# Nanobody mutations against ribosomal protein bS6

The target is small ribosomal subunit protein bS6 from Bacillota.

Target sequence: MKKYEVLYILANNLDEAAKEAQIAKYEAIVTNAGGEVTTTKWGVKKLAYPINFKSEGYYVLTEFTANADLPLEIERQMRIAKDEVLRFMIVAKD

Starting nanobody, numbered sequentially along the chain: QVQLVESGGGLVQPGRSLRLSCAASGYTLGGEVVAWYRQAPGKQRELVASILSSGITLYADSVKGRFTISRDNGKNTVYLQMNSLKPEDTAVYYCNVRFYGYWGQGTQVTVSS

Folding the sequences together gives this model.
């Protein structure tokens, strides 16, 4: 397994339960595939550019281990969740 | 054996600057998410700044604009430049590789007139 990080931005108008549900969803994708995961909630921050007329978003950093196809599945799920996930970036750590 | 060692702390007057260093041995910090945390007496440890594998930097609102995190992979070291220090910045500062749970021993920063 290789090491990855994803920095993603949740819409700040989501309530706390909805933010936690999104985080849990992506962690579960990793753990169900046998990877390790660590999440850091940075909280509300200004966006570098407005996204969907928003100037703030809820920043989440998730570090994980996975086989090479799993990051593609996480990207796909985040693209589907476009009302919840404003932006994301996955980077391999090696 | 992995070891993280913080240095550069001290006693300074408000408005002055300090630069903290986090040097690693037995582990390569390049390509890792490295964070600085701080803990004041009687308070919970709080996240101050992080530098991501991508080079993105993130800061707590209380320090944004005053503190700068950076990395020198040639020296296997991460820095925290702390400008315009305030009494509220008084704490023990720790560096951390969060994914593996590696912590340094901490360095004391005291801002007092």
């Amino acid at each position: 397994m290789k090491k990855y990080e994803v920095l993603y931005i949740l819409a700040n108008n989501l309530d706390e339960a909805a933010k936690e549900a999104q985080i849990a969803k992506y962690e579960a994708i990793v753990t169900n595939a046998g990877g390790e995961v660590t999440t850091t909630k940075w909280g509300v921050k200004k966006l570098a550019y407005p996204i969907n007329f928003k100037s703030e978003g809820y920043y989440v950093l998730t570090e994980f281990t996975a086989n090479a196809d799993l990051p593609l599945e996480i990207e796909r799920q985040m693209r589907i969740a476009k009302d919840e996930v404003l932006r994301f970036m996955i980077v391999a750590k090696d | 054996q992995v070891q993280l060692v913080e240095s550069g702390g001290g006693l300074v007057q408000p408005g002055r600057s300090l630069r903290l260093s986090c040097a690693a041995s037995g582990y390569t910090l390049g390509g890792e998410v490295v964070a600085w945390y701080r803990q004041a007496p009687g308070k919970q440890r709080e996240l101050v700044a992080s530098i991501l594998s991508s080079g993105i930097t993130l800061y707590a609102d209380s320090v944004k604009g005053r503190f700068t995190i950076s990395r020198d992979n040639g020296k296997n070291t991460v820095y925290l430049q702390m400008n315009s220090l305030k009494p509220e910045d008084t704490a023990v500062y720790y560096c951390n590789v969060r994914f593996y749970g590696y912590w340094g021993q901490g360095t004391q920063v005291t801002v007092s007139s």

Every structure and every verdict on binding here comes from computation, not experiment.

## Trial 1: threonine in place of Leu52

This mutation is predicted to be severely damaging. In CDR2 of the starting nanobody, which serves as the parent, Leu52 rests against the target's Leu7 and Leu61. The variant has no reliable binding pose and is dropped. Threonine is shorter and more polar, so it probably covers this hydrophobic patch poorly.

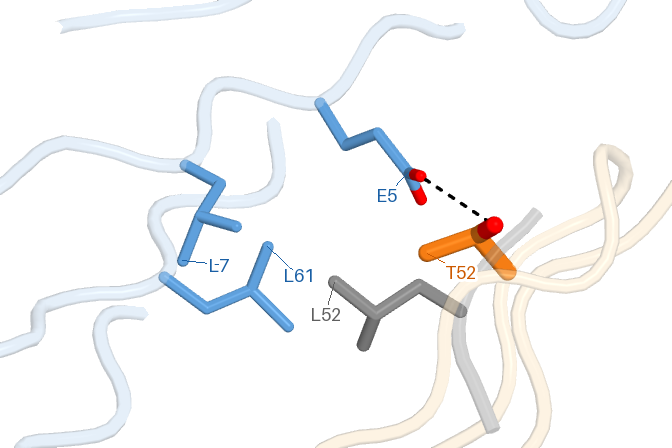
Threonine in place of Leu52 near target Glu5, Leu7 and Leu61, with the old side chain gray, the new one orange and target residues blue. Dashes in these pictures mark polar contacts in a single prediction; a bond that most other predictions lack is treated as absent in the text.

## Trial 2: threonine in place of Ser50, glycine in place of Ser53, arginine in place of Tyr100

Together these are expected to hurt greatly, and the parent stays. In CDR2, Ser50 touches target Trp42 and Ser53 hydrogen-bonds to target Glu5; in CDR3, Tyr100 packs against and hydrogen-bonds to target Lys3. Glycine removes a hydroxyl and arginine brings positive charge toward a lysine, but with no dependable pose, neither can be singled out.

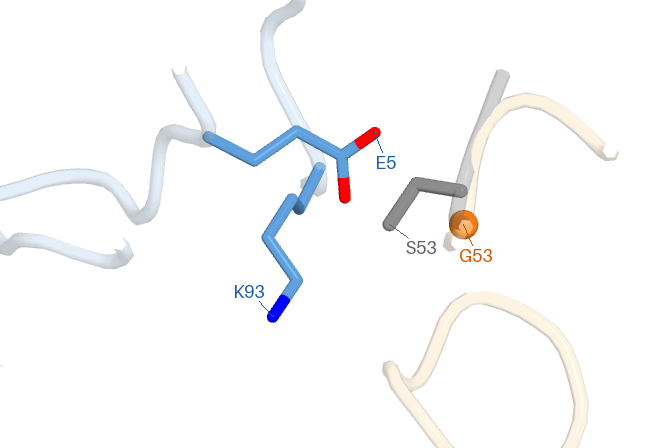
Glycine in place of Ser53, with target Glu5 and Lys93.

## Trial 3: tyrosine in place of Ser53

The prediction is again heavy damage, and the variant is discarded. The parent's Ser53 engages target Glu5 through both backbone and side chain, whereas the variant cannot be placed with confidence. Tyrosine keeps a hydroxyl but carries it on a bulky ring, probably too far out for this close contact.

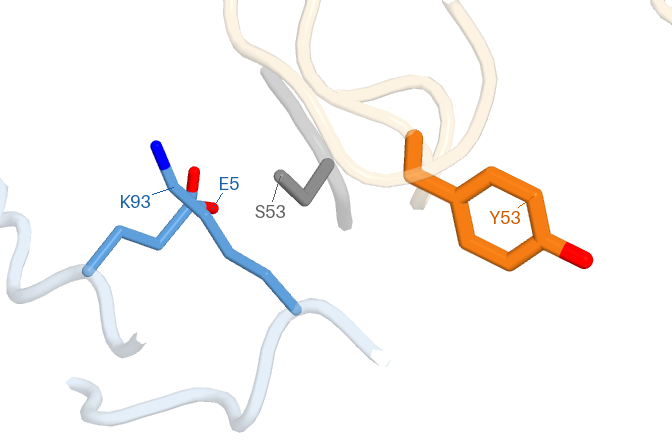
Tyrosine in place of Ser53, overlaid on the parent's pose beside target Glu5 and Lys93.

## Trial 4: leucine in place of Phe99

Leucine is expected to hurt badly and is not kept. Phe99 in CDR3 spreads across target Glu36, Val37, Glu63, Phe64 and Thr65. No convincing pose survives the mutation, suggesting that hydrophobicity alone is insufficient here and that shape matters.

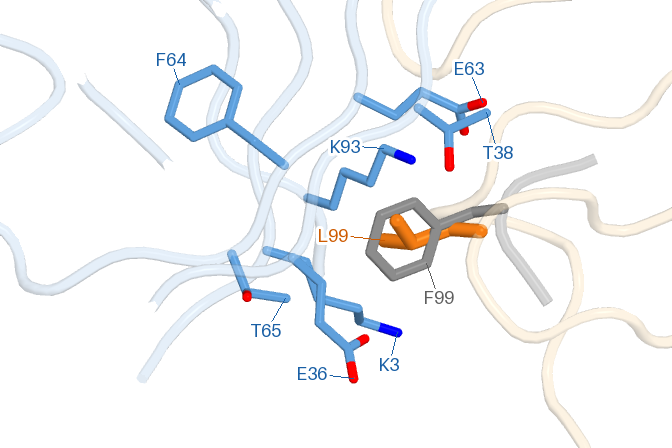
Leucine in place of Phe99, with target residues including Glu36, Glu63, Phe64 and Thr65.

## Trial 5: glutamine in place of Gly31, threonine in place of Val33

This CDR1 pair is predicted to be advantageous and gives a new parent. Position 31 only grazes target Lys93, before and after. Val33 lay against target Leu61 and Glu63; Thr33 keeps the Glu63 contact and trades Leu61 for a hydrogen bond to target Glu5. The nanobody's Ser53 also gains packing against target Glu5 and Lys93. Threonine offers a hydroxyl within a valine-like shape, a plausible advantage, though this trial cannot separate the two mutations.

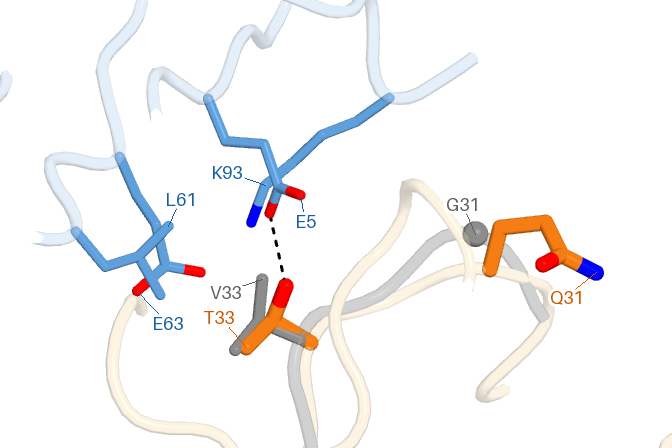
Threonine in place of Val33 and glutamine in place of Gly31, with target Glu5, Leu61, Glu63 and Lys93.

## Trial 6: valine in place of Thr33, arginine in place of Ile56, tyrosine in place of Leu58

The combination is expected to hurt sharply and is set aside. Valine cannot make Thr33's hydrogen bond to target Glu5, yet the starting design docked with valine. The absence of a credible pose therefore points more toward CDR2, where Ile56 covered target Leu7 and Met89, and Leu58 lay against target Trp42. Charge or extra bulk may disturb these nonpolar contacts.

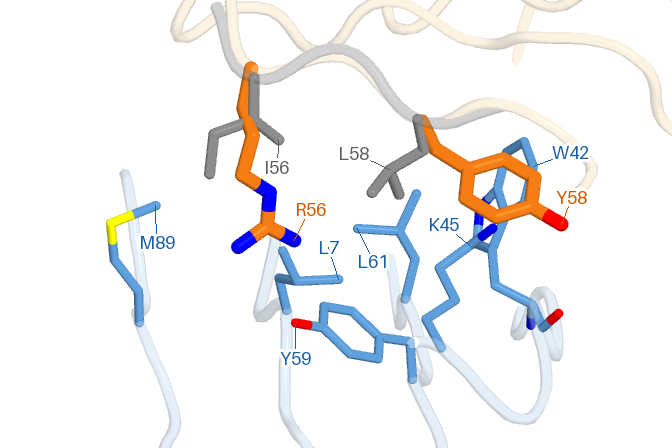
Tyrosine in place of Leu58 and arginine in place of Ile56, overlaid on the parent's pose near target Leu7, Trp42 and Met89.

## Trial 7: lysine in place of Arg98

Lysine is expected to help, and it is carried forward. Both side chains reach from CDR3 to pack against target Thr38 and hydrogen-bond to target Thr40 and the backbone of Thr39. The slimmer lysine may fit more comfortably, but the unchanged contacts do not explain the gain.

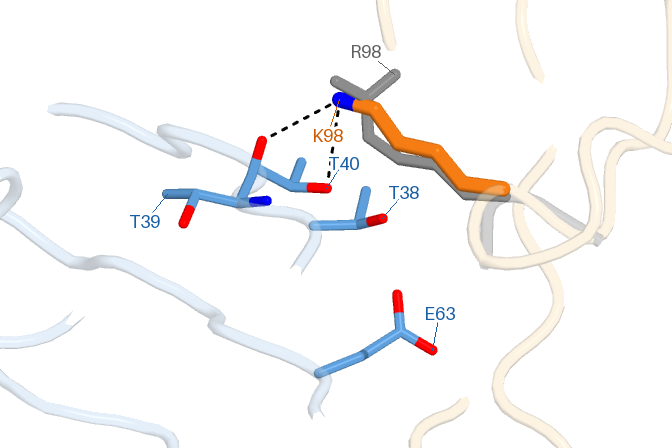
Lysine in place of Arg98, with target Thr38, Thr39, Thr40 and Glu63.

## Trial 8: histidine in place of Tyr27, arginine in place of Ser54, glutamate in place of Leu58

These mutations are predicted to be very damaging, so the parent is unchanged. Tyr27 in CDR1 only brushes target Lys3. Ser54 touches target Val91 and bonds through its backbone to target Glu5, while Leu58 meets target Trp42 and Tyr59. Two new charges beside largely nonpolar groups could explain why the pose becomes uncertain, though neither is tested alone.

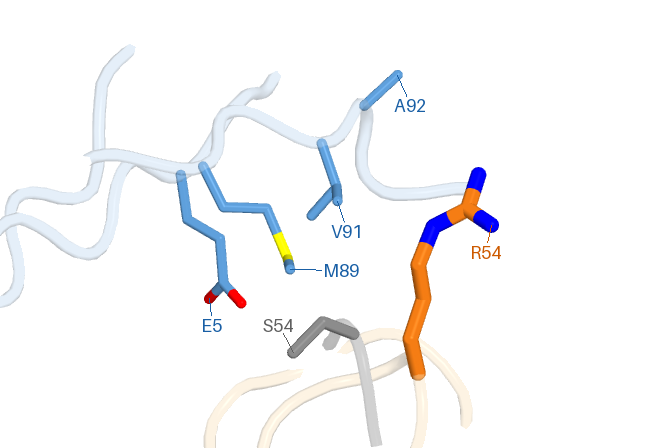
Arginine in place of Ser54, overlaid on the parent's pose near target Glu5, Met89 and Val91.

## Trial 9: valine in place of Thr33

On its own, this reversal is expected to hurt, so threonine stays. Valine regains contact with target Leu61 and keeps target Glu63, but loses the hydrogen bond to target Glu5. The nanobody's Ser54 also slips away from target Val91. Because the two side chains are similar in size, the hydroxyl is probably what makes threonine preferable.

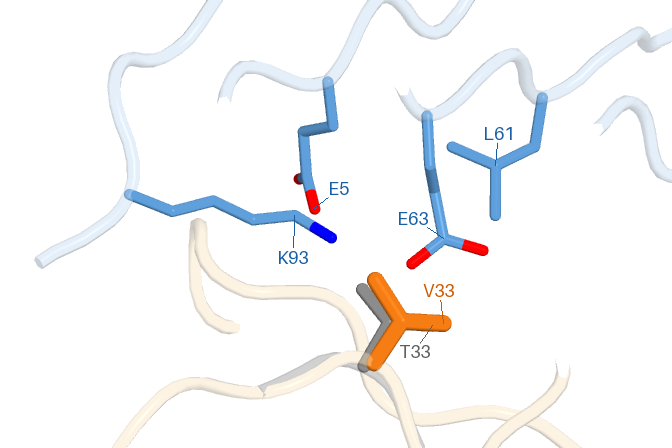
Valine in place of Thr33, with target Glu5, Leu61, Glu63 and Lys93.

## Trial 10: tryptophan in place of Leu52, tryptophan in place of Ile56, valine in place of Tyr59

Severe damage is predicted, and none of the three is retained. Leu52 and Ile56 jointly cover target Leu7, Leu61 and Met89, and two indole rings may overcrowd that patch. The nanobody's Tyr59 bonds to target Lys45 through its backbone, which valine could also do in principle. No trustworthy pose emerges to test either idea.

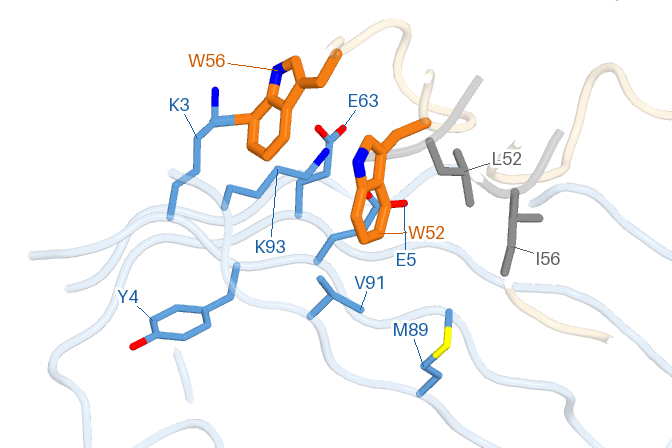
Tryptophan in place of both Leu52 and Ile56, with target residues including Glu5, Met89 and Val91.

## Trial 11: histidine in place of Ser53, methionine in place of Tyr100

The pair is expected to hurt considerably and goes no further. Histidine puts a ring where the small serine nestles against target Glu5 and Lys93, and methionine lacks the hydroxyl that tyrosine can offer target Lys3. Either could account for the failure to find a settled pose.

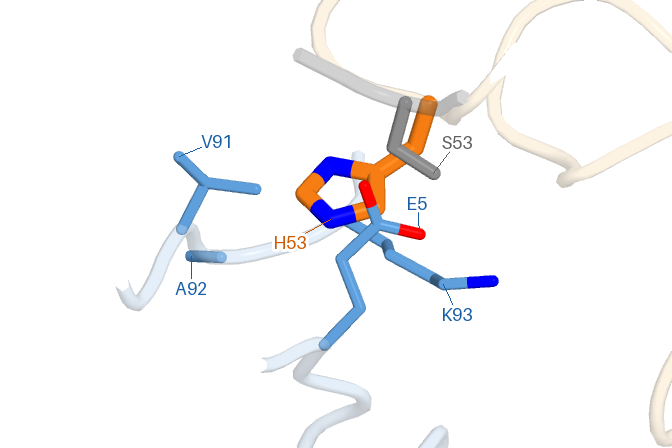
Histidine in place of Ser53, overlaid on the parent's pose near target Glu5, Val91 and Lys93.

## Trial 12: valine in place of Leu52, arginine in place of Ser53, arginine in place of Lys98

This set is predicted to be highly damaging and is rejected. Arg98 reached target Thr38, Thr39 and Thr40 in earlier parents, so it is unlikely to explain the loss of a clear pose alone. Valine may fall short of target Leu7 and Leu61, while Arg53, although opposite in charge to target Glu5, brings bulk and positive charge toward target Lys93.

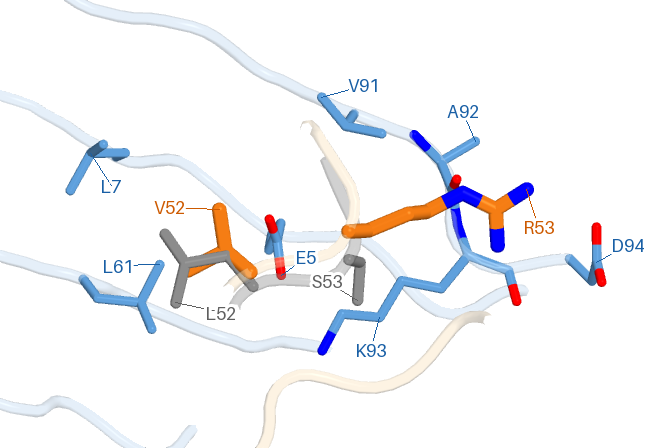
Arginine in place of Ser53 and valine in place of Leu52, with target residues including Glu5, Leu7, Leu61 and Lys93.

## Trial 13: arginine in place of Glu32, leucine in place of Thr33, isoleucine in place of Phe99

The three are expected to hurt greatly, and the parent stands. Glu32 in CDR1 forms salt bridges with target Lys3 and Lys93, despite lying near the like-charged target Glu63. Arginine would repel both lysines, leucine cannot replace Thr33's hydrogen bond to target Glu5, and isoleucine reshapes the contact around target Phe64. Without a reliable pose, their contributions remain unresolved.

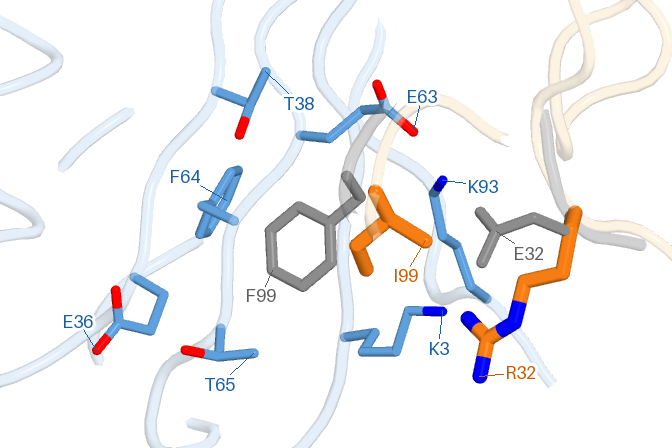
Isoleucine in place of Phe99 and arginine in place of Glu32, overlaid on the parent's pose near target Lys3, Glu63, Phe64 and Lys93.

## Trial 14: tyrosine in place of Ser50, histidine in place of Leu52, glutamine in place of Lys98

The predicted damage is large, and the variant is abandoned. Tyrosine may crowd target Trp42, histidine brings polarity to target Leu7 and Leu61, and glutamine shortens and neutralizes the side chain serving target Thr38, Thr39 and Thr40. These remain inferences, since the modelled pose is doubtful.

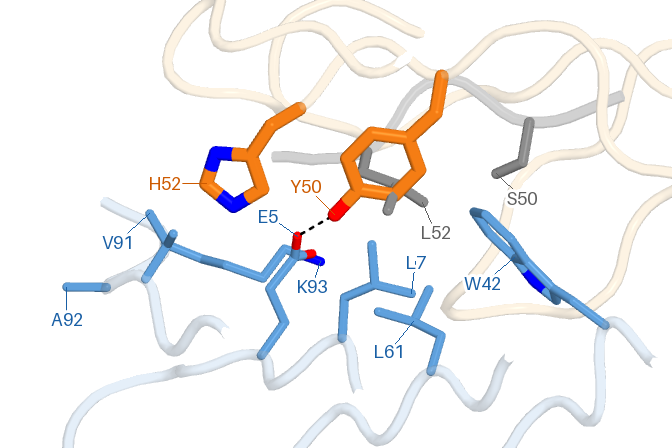
Histidine in place of Leu52 and tyrosine in place of Ser50, with target residues including Leu7, Trp42 and Leu61.

## Trial 15: glycine in place of Gln31, isoleucine in place of Phe99, glutamate in place of Tyr100

This combination is expected to help and becomes the parent. Glu100 makes a salt bridge to target Lys3, replacing tyrosine's hydrogen bond and packing. Ile99 keeps target Glu63 but exchanges Glu36, Phe64 and Thr65 for Val37 and Thr38. Gln31 had no steady contact, and Gly31 merely skims target Lys93. Elsewhere, Thr33 gains a hydrogen bond to that lysine, and Ser53 loses its side-chain bond to target Glu5.

The new charge pair is an appealing explanation, but no mutation is isolated. Position 99 evidently need not be aromatic in this setting.

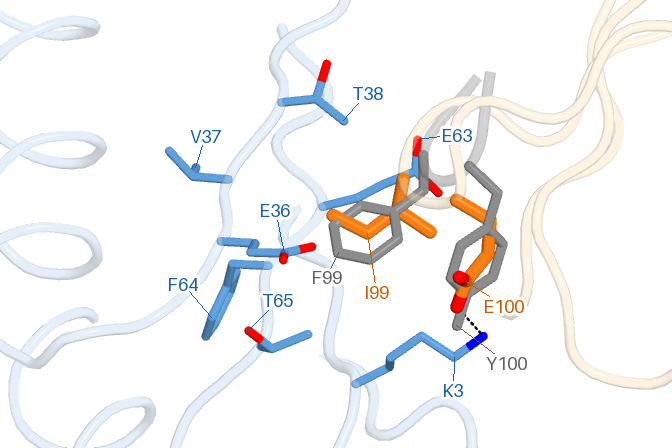
Isoleucine in place of Phe99 and glutamate in place of Tyr100, with target residues including Lys3, Val37, Thr38 and Glu63.

## Trial 16: tryptophan in place of Thr33, lysine in place of Ser53, glutamine in place of Ile99

These are predicted to be strongly damaging and are not adopted. Thr33 and Ser53 both hydrogen-bond to target Glu5 and Lys93, a compact network that larger side chains probably disrupt. Glutamine also adds polarity where Ile99 meets target Val37 and Thr38. No secure pose remains to distinguish these effects.

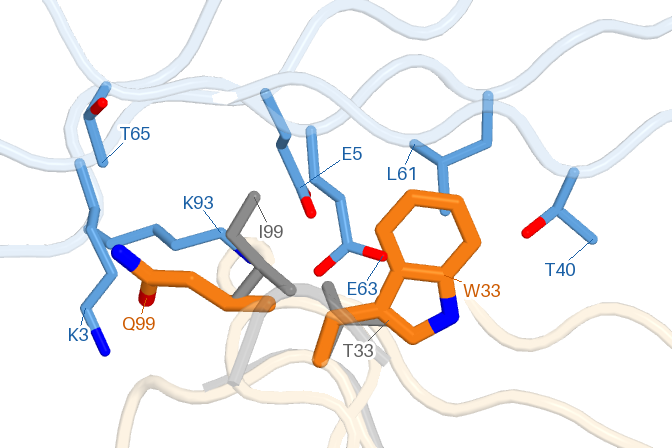
Glutamine in place of Ile99 and tryptophan in place of Thr33, overlaid on the parent's pose near target Glu5, Glu63 and Lys93.

## Trial 17: alanine in place of Gly31, asparagine in place of Tyr59

Both together are predicted to be tolerated, with essentially no change, so the parent is retained. Ala31, like glycine, hardly meets target Lys93. Asn59 preserves the backbone hydrogen bond to target Lys45, which presumably depends little on the side chain. The nanobody's Ser53 regains its side-chain bond to target Glu5 without evident benefit.

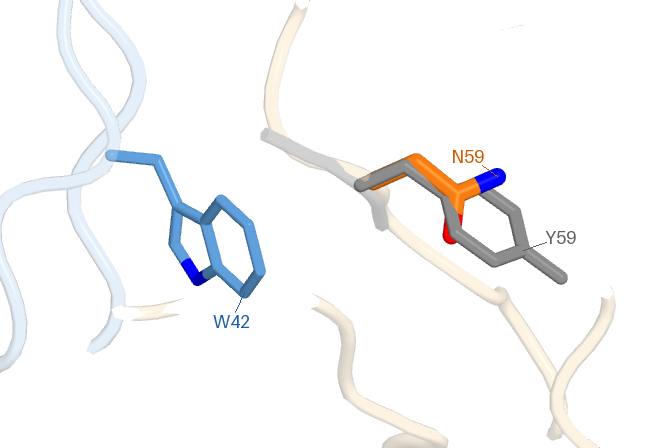
Asparagine in place of Tyr59, with target Trp42.

## The resulting design

The best design comes from trial 15. It differs from the start at Thr33, Lys98, Ile99 and Glu100, and is predicted to bind far better, with a confidently modelled interface.

Final sequence: QVQLVESGGGLVQPGRSLRLSCAASGYTLGGETVAWYRQAPGKQRELVASILSSGITLYADSVKGRFTISRDNGKNTVYLQMNSLKPEDTAVYYCNVKIEGYWGQGTQVTVSS

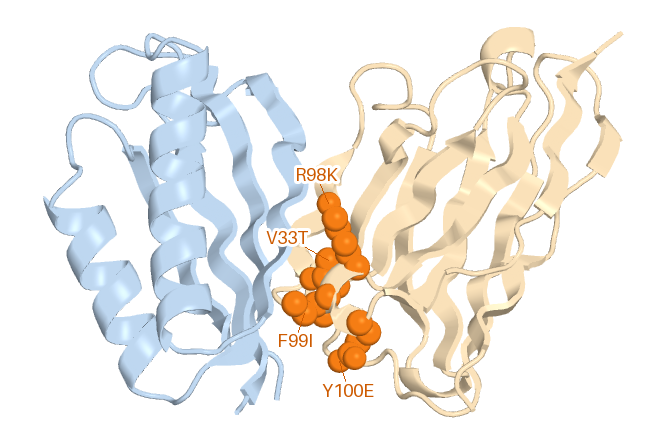
The final complex, with the target pale blue, the nanobody pale orange and side chains that differ from the start as orange spheres.

## What bS6 wants from a binder

The predictions favor medium-sized aliphatic side chains on the target's exposed strands: nanobody Leu52 and Ile56 over target Leu7, Leu61 and Met89, and Leu47 and Leu58, alongside the small Ser50, at target Trp42. Beside target Glu5 and Lys93, they favor the compact, hydroxyl-bearing Thr33 and Ser53, supported by Ser54's backbone.

The best model also matches target lysines with acids: nanobody Glu32 with Lys3 and Lys93, Glu100 with Lys3, and framework Asp61 with Lys45. In CDR3, lysine is preferred to arginine at 98, and isoleucine suits 99 in the company of Glu100. Nanobody positions 31 and 59 appear more permissive.

The predictions argue most directly against threonine at 52, tyrosine at 53, leucine at 99 and losing the hydroxyl at 33. Combined mutations suggest, less certainly, avoiding bulk or charge over the hydrophobic patches and positive charge near target Lys3 and Lys93.